Interviewer: The target is dihydroneopterin aldolase from Zymomonas.

Target sequence: MSDTIFRPESARGLIPDHLQPTTYVLHVEDLMLMAAIGFHSHELDKRQRVLVNLDIELEKAVLPTNDDINADFWNYDYIHQTLSELVEKRRFNLQETLAQEIYDLIAARAHVRRIKVFVRKPDAYQDCQSVGVSLSNFPN

Starting minibinder sequence: MSIKERNVAIFKAILKEALELIEKGENVKKEFLQMREANTQMVDEHKAKIEELKGKDEEKYKEVVEDAKEGEKEFSKILIDFIQKANEN

The two are predicted to dock like this:
Amino acid sequence: MSDTIFRPESARGLIPDHLQPTTYVLHVEDLMLMAAIGFHSHELDKRQRVLVNLDIELEKAVLPTNDDINADFWNYDYIHQTLSELVEKRRFNLQETLAQEIYDLIAARAHVRRIKVFVRKPDAYQDCQSVGVSLSNFPN
Amino acid sequence: MSIKERNVAIFKAILKEALELIEKGENVKKEFLQMREANTQMVDEHKAKIEELKGKDEEKYKEVVEDAKEGEKEFSKILIDFIQKANEN
């Protein structure tokens, strides 16, 4: 008999089937970028805060099965670097355009199933906390 | 060639084709799908190689991990160019 070591895959490997998770969603909340965005005259020569919120559903099969620090390269540092580069390369007139480009960047990533992008300008107007747009293919 | 070098060459070839179609005013949905599929292949190859080397060859493991990080950075640069050119034209 071989010397076999029991190695549970994860807590989910021990859970009854009806309690197994069915979704794998990454969340980024209020990632701050300094973007050249807006078409009003006071916006044309400066950058302002843009807050980005992401819900990214991945294929459940790629959920890490162990605690390997390099099992998945879908992480915050990567998202932050990509979005920072996006806003550095051009200016945007509309939040809708920025939100669509963010959505498209994420849509090209490995194993992505669903995306929600919510972009808002918290500093744009004195009479509201923010103005923003969201794009999503999550079911309602 | 490393996993990154091979796949970055593929990304660049797809981008070149996409830019030519954009210049002609043609859609690039097929090329976007090809880009997504190529990135998925690169990510899957890196993950498989990292798992193979874990606990067996620390020097090669670290080399492949760094190759994976660099590959994702290169993909991001190429993808941004693709998306912004497609949206501007």

Designer: All structures and effects on binding discussed here are computed, not measured.

Interviewer: The first mutant combines p.Val43Ile in the binder's second helix with p.Glu72Asp in its third. How does it fare?

Designer: It scores below the starting design, which stays the running best. Val43 rests against the target's Ala110, whereas the larger Ile43 meets target Phe73 and Arg109. Asp72 keeps the glutamate's packing against target Tyr78 and its salt bridge to Arg109. Nearby, binder Phe75 loses contact with that arginine, and binder Ser76 loses its hydrogen bond to that tyrosine. These losses may explain the drop, but neither change can be blamed alone.

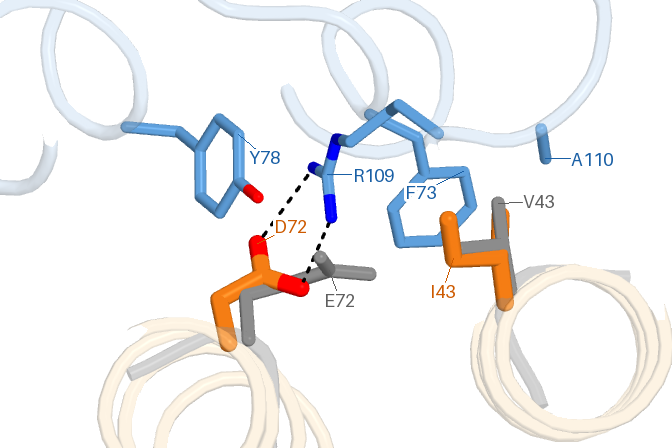
The changes p.Val43Ile and p.Glu72Asp, with old side chains in gray, new ones in orange, and target Phe73, Tyr78, Arg109 and Ala110 in blue. Dashes in these pictures mark polar contacts in a single prediction; the discussion ignores those that don't recur across predictions.

Interviewer: What about p.Phe32Leu, in the second helix?

Designer: That is predicted to impair binding, so Phe32 stays. Its ring covers the target's Ala107 and Ala108, while leucine only grazes Ala108. Alanines protrude very little from a helix, so reaching them probably takes a large side chain.

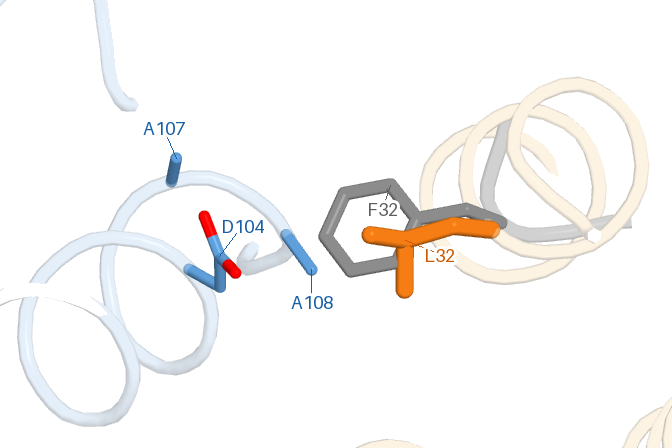
The change p.Phe32Leu beside target Asp104, Ala107 and Ala108.

Interviewer: And p.Arg36Tyr, a turn along the same helix?

Designer: It scores far below the running best and is dropped. Arg36 hydrogen-bonds to the target backbone at Ala107 and Val112 and lies against Ala108. The mutant has no reliably predicted binding pose, so its contacts are unknown. Arginine plausibly suits this spot because its long, flexible side chain can donate hydrogen bonds to carbonyls exposed where a target helix ends.

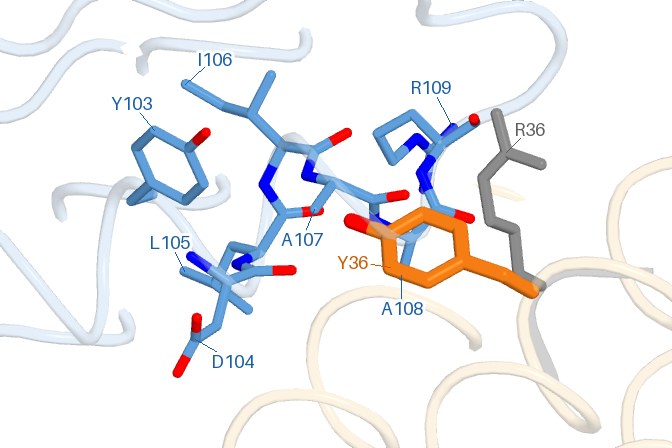
The change p.Arg36Tyr, laid onto the earlier design's pose, with target residues Tyr103 through Arg109.

Interviewer: What does p.Val65Leu do in the third helix?

Designer: Predicted binding is essentially unchanged, and Val65 stays. Both side chains touch the target's Asn70, so the extra carbon seems to add little.

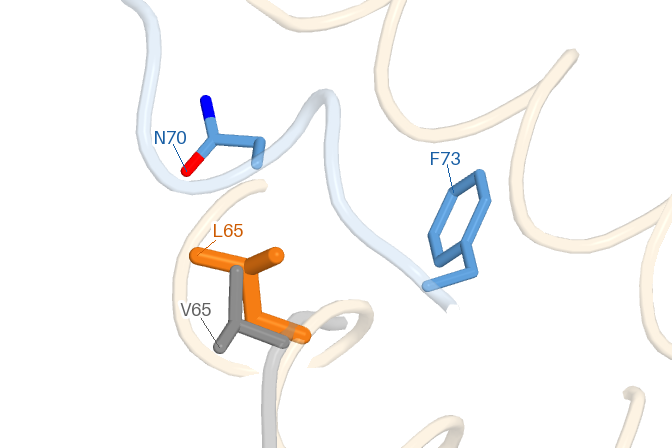
The change p.Val65Leu with target Asn70 and Phe73.

Interviewer: How about p.Gln84Thr, toward the end of that helix?

Designer: It scores about level with the running best and is not kept. Gln84 lies against target Leu86 and Arg90 and hydrogen-bonds to Glu101. The shorter threonine touches target Lys89 instead. This suggests that the glutamine's contacts are dispensable, or that small shifts elsewhere make up for them.

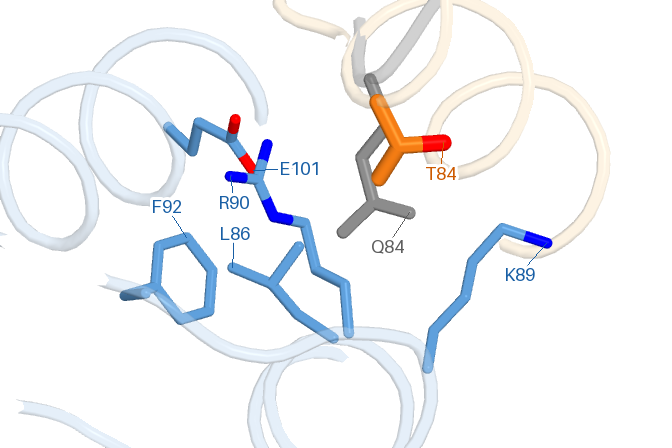
The change p.Gln84Thr with target Leu86, Lys89, Arg90 and Glu101.

Interviewer: What happens with p.Asn87His, near the binder's C-terminus?

Designer: Binding is predicted to improve, and this mutant becomes the running best. Asn87 hydrogen-bonds to the target's Glu101. His87 instead rests against that glutamate and hydrogen-bonds to target Asp104. A ring offering both a packing surface and polar nitrogens seems well suited to this acidic patch.

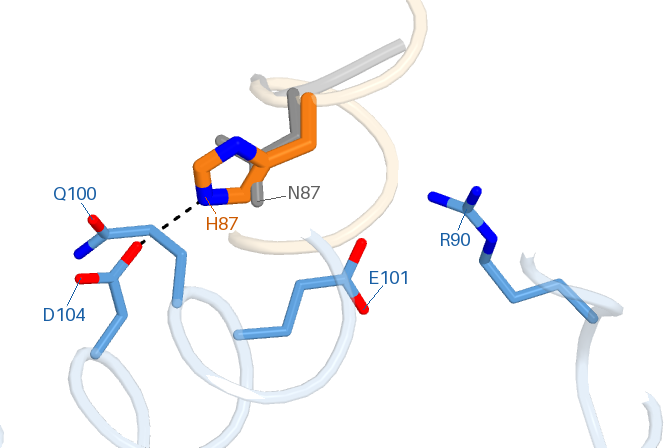
The change p.Asn87His with target Gln100, Glu101 and Asp104.

Interviewer: With His87 in place, what comes of pairing p.Leu79Ala and p.Gln84Ile in the third helix?

Designer: The pair scores above the running best, and both changes carry forward. Leu79 sits against target Leu105 and Ala108, while Ala79 only brushes Leu105, and binder Phe75 picks up contact with target Ala108. Ile84 gives up the glutamine's hydrogen bonds to target Glu101 and the Leu86 backbone, but nestles against Leu86, Lys89 and Arg90. Isoleucine may suit that leucine and the hydrocarbon stems of the basic residues, or alanine may let the helix settle better. The mutant does not separate these effects.

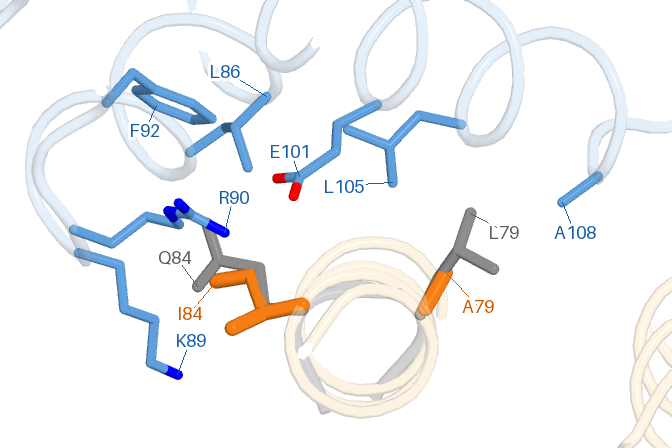
The changes p.Leu79Ala and p.Gln84Ile with target Leu86, Lys89, Arg90, Leu105 and Ala108.

Interviewer: And p.Lys73Arg, earlier in that helix?

Designer: There is no appreciable predicted difference, so Lys73 remains. Arginine keeps both the positive charge and the contact with the target's Gln81.

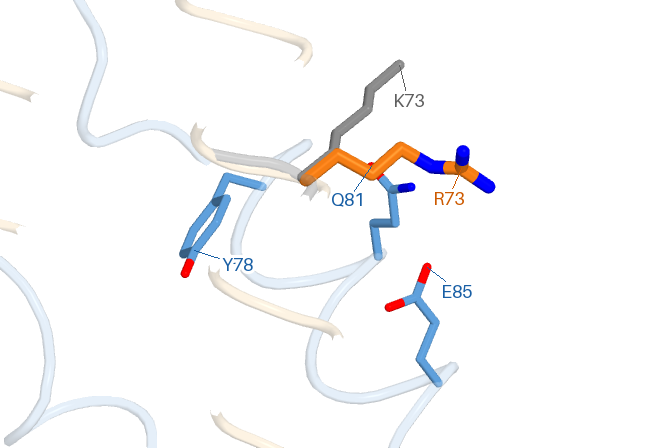
The change p.Lys73Arg with target Tyr78, Gln81 and Glu85.

Interviewer: What about p.Ile80Leu together with p.Ile83Pro, also in the third helix?

Designer: They are predicted to impair binding severely, and neither is kept. Leu80 retains the isoleucine's contacts with target Glu85, Leu86 and Leu105 and adds a backbone hydrogen bond to Lys89. Ile83 lies across target Glu101, Asp104 and Leu105, but Pro83 makes no lasting contact, and neighboring binder Ile84 loses its packing too. Proline lacks the backbone amide hydrogen that a helix relies on, making it the likelier cause, though it is not tested alone.

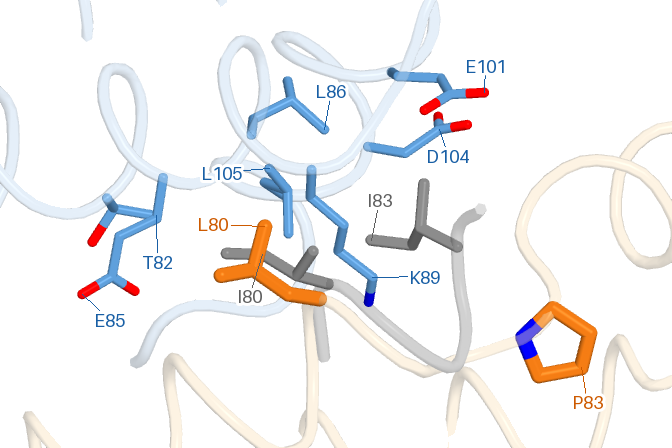
The changes p.Ile80Leu and p.Ile83Pro with target Glu85, Leu86, Lys89, Glu101, Asp104 and Leu105.

Interviewer: Back in the second helix, how does p.Asp44Tyr do?

Designer: It scores below the running best, so Asp44 stays. The aspartate hydrogen-bonds to His111 in a target loop, whereas tyrosine simply leans on it. The short polar link appears to be worth more than aromatic packing here.

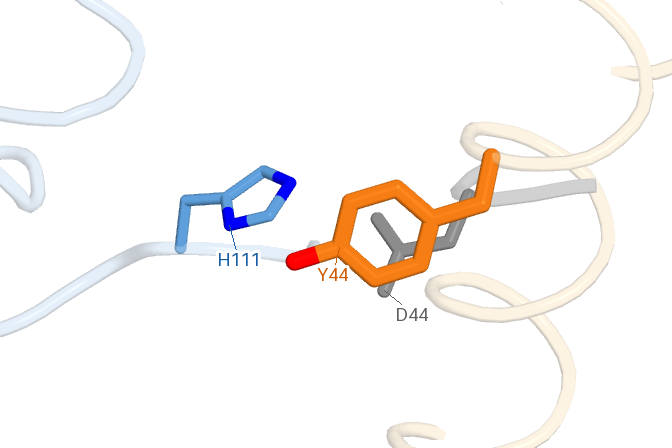
The change p.Asp44Tyr beside target His111.

Interviewer: What is the result of p.Ile84His?

Designer: Predicted binding is impaired, and the running best keeps Ile84. Histidine still touches target Leu86, Lys89 and Arg90, and adds hydrogen bonds to Glu101 and the Leu86 backbone. The contacts alone therefore do not explain the drop. Possibly those bonds fail to repay the cost of stripping water from a polar ring.

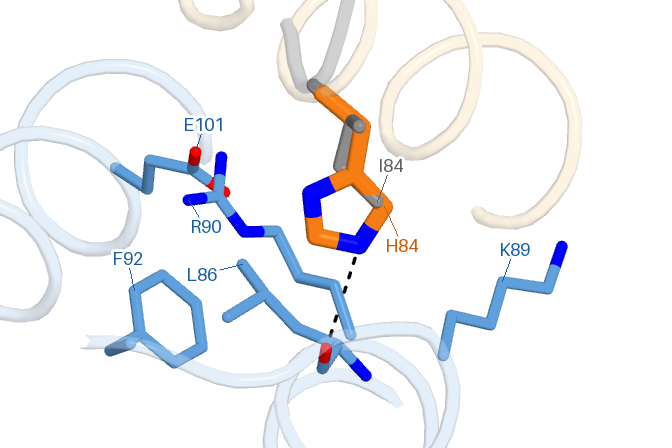
The change p.Ile84His with target Leu86, Lys89, Arg90 and Glu101.

Interviewer: And p.Lys73Leu?

Designer: This mutant scores about the same as the running best and is set aside. Leucine touches the target's Gln81, as lysine and arginine do, so charge seems to matter little at this position.

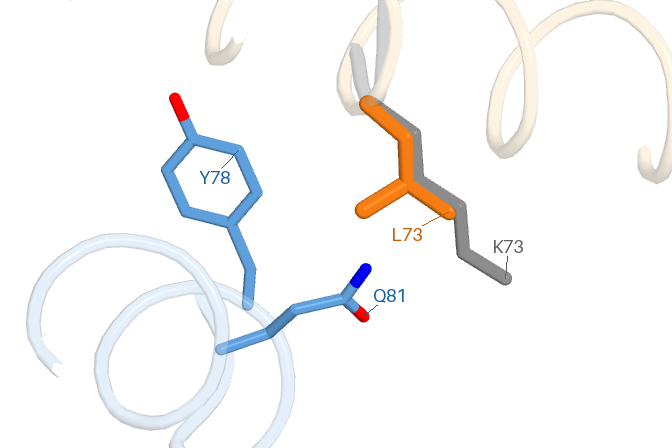
The change p.Lys73Leu with target Tyr78 and Gln81.

Interviewer: How does p.Ile84Tyr compare with the running best?

Designer: It scores below it, so Ile84 remains. Tyrosine keeps the contacts with target Lys89 and Arg90 but loses Leu86. Taken with the histidine mutant, this suggests that rings fit here less well than a branched aliphatic side chain.

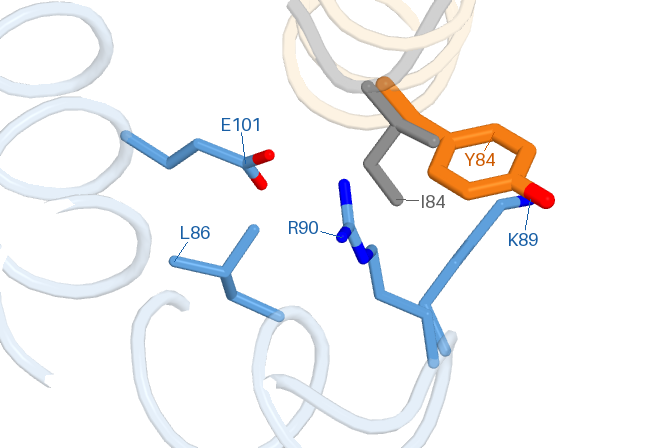
The change p.Ile84Tyr with target Leu86, Lys89, Arg90 and Glu101.

Interviewer: What about p.Asn39His, in the second helix?

Designer: It is predicted to improve binding and becomes the running best. His39 preserves the asparagine's hydrogen bond to the backbone of target Ala110 and adds packing against Arg109 and Ala110. Binder Arg36 also gains a hydrogen bond to the backbone of target Arg109. The ring probably fills space along this loop without sacrificing the polar anchor.

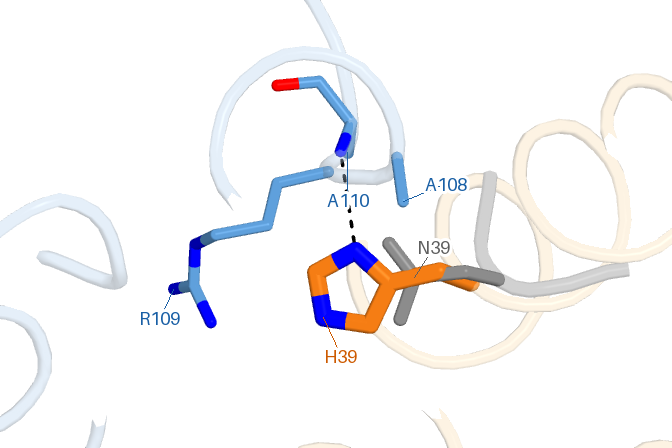
The change p.Asn39His with target Ala108, Arg109 and Ala110.

Interviewer: On that background, what do p.His39Tyr and p.Ile80Met do together?

Designer: The mutant scores far below the running best, and both changes are discarded. Tyr39 still lies against target Arg109 and Ala110, but trades the hydrogen bond to the Ala110 backbone for one to Arg109. Met80 keeps the isoleucine's contacts with target Thr82, Glu85 and Leu105 and reaches Leu86 and Lys89, while binder Asp81 loses its salt bridge to that lysine. The lost polar links may outweigh the added packing, though each change's share is unknown.

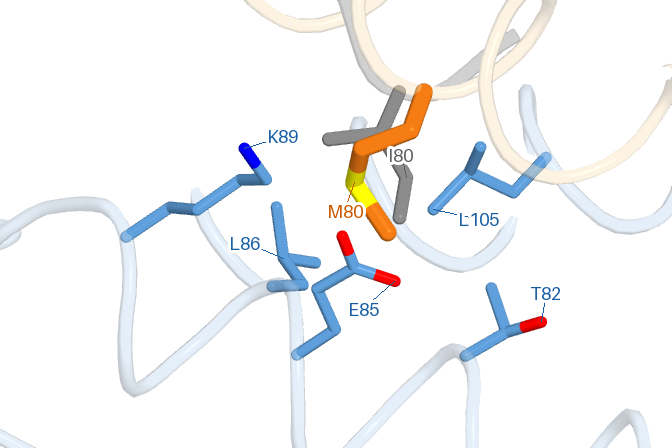
The change p.Ile80Met with target Thr82, Glu85, Leu86, Lys89 and Leu105.

Interviewer: And p.Asp44Ser in the second helix with p.Phe75Ala in the third?

Designer: Together they are predicted to impair binding, so the running best stands. Asp44's hydrogen bond to target His111 and Phe75's contact with target Ala108 disappear, and neither smaller residue touches the target consistently. Binder Thr40 and Val43 also come away from target Ala110. Both replacements are probably too short to bridge the gap, but either could account for the drop.

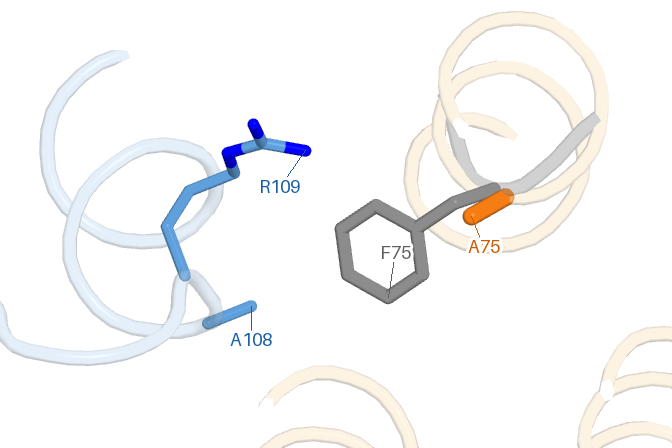
The change p.Phe75Ala beside target Ala108 and Arg109.

Interviewer: Which design ranks highest overall?

Designer: The one carrying p.Asn39His, p.Leu79Ala, p.Gln84Ile and p.Asn87His. It scores far above the start, and its interface is predicted with confidence.

Its sequence: MSIKERNVAIFKAILKEALELIEKGENVKKEFLQMREAHTQMVDEHKAKIEELKGKDEEKYKEVVEDAKEGEKEFSKIAIDFIIKAHEN

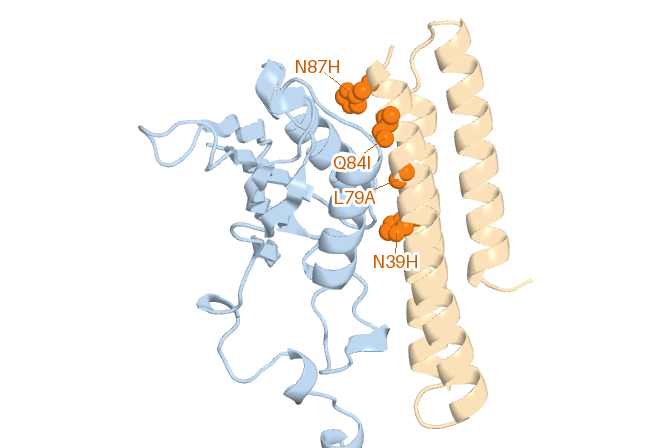
The whole final complex, with the target in pale blue, the binder in pale orange, and side chains that differ from the start as orange spheres.

Interviewer: What does this target want from a binder?

Designer: The predictions favor a close fit around the target's helix end and loop from Ala107 to Val112. On the binder, that means a broad aromatic ring at 32, arginine at 36 and histidine at 39 to bond with the target backbone, and aspartate at 44 for target His111.

Along the binder's third helix, they favor isoleucine at 84 against target Leu86, Lys89 and Arg90, and histidine at 87 against target Glu101 and Asp104. Paired changes give less direct support for keeping binder Val43, Glu72, Phe75, Ile80 and Ile83, and suggest that alanine suffices at 79 alongside Ile84. Binder positions 65 and 73 tolerate the substitutions tried.

The predictions argue against tyrosine at 36 or 44, rings at 84 and, probably, proline within the third helix. They also caution against equating extra contacts with improvement: added packing looks most useful when the side chain still makes a well-placed hydrogen bond, as the binder's His39 and His87 do.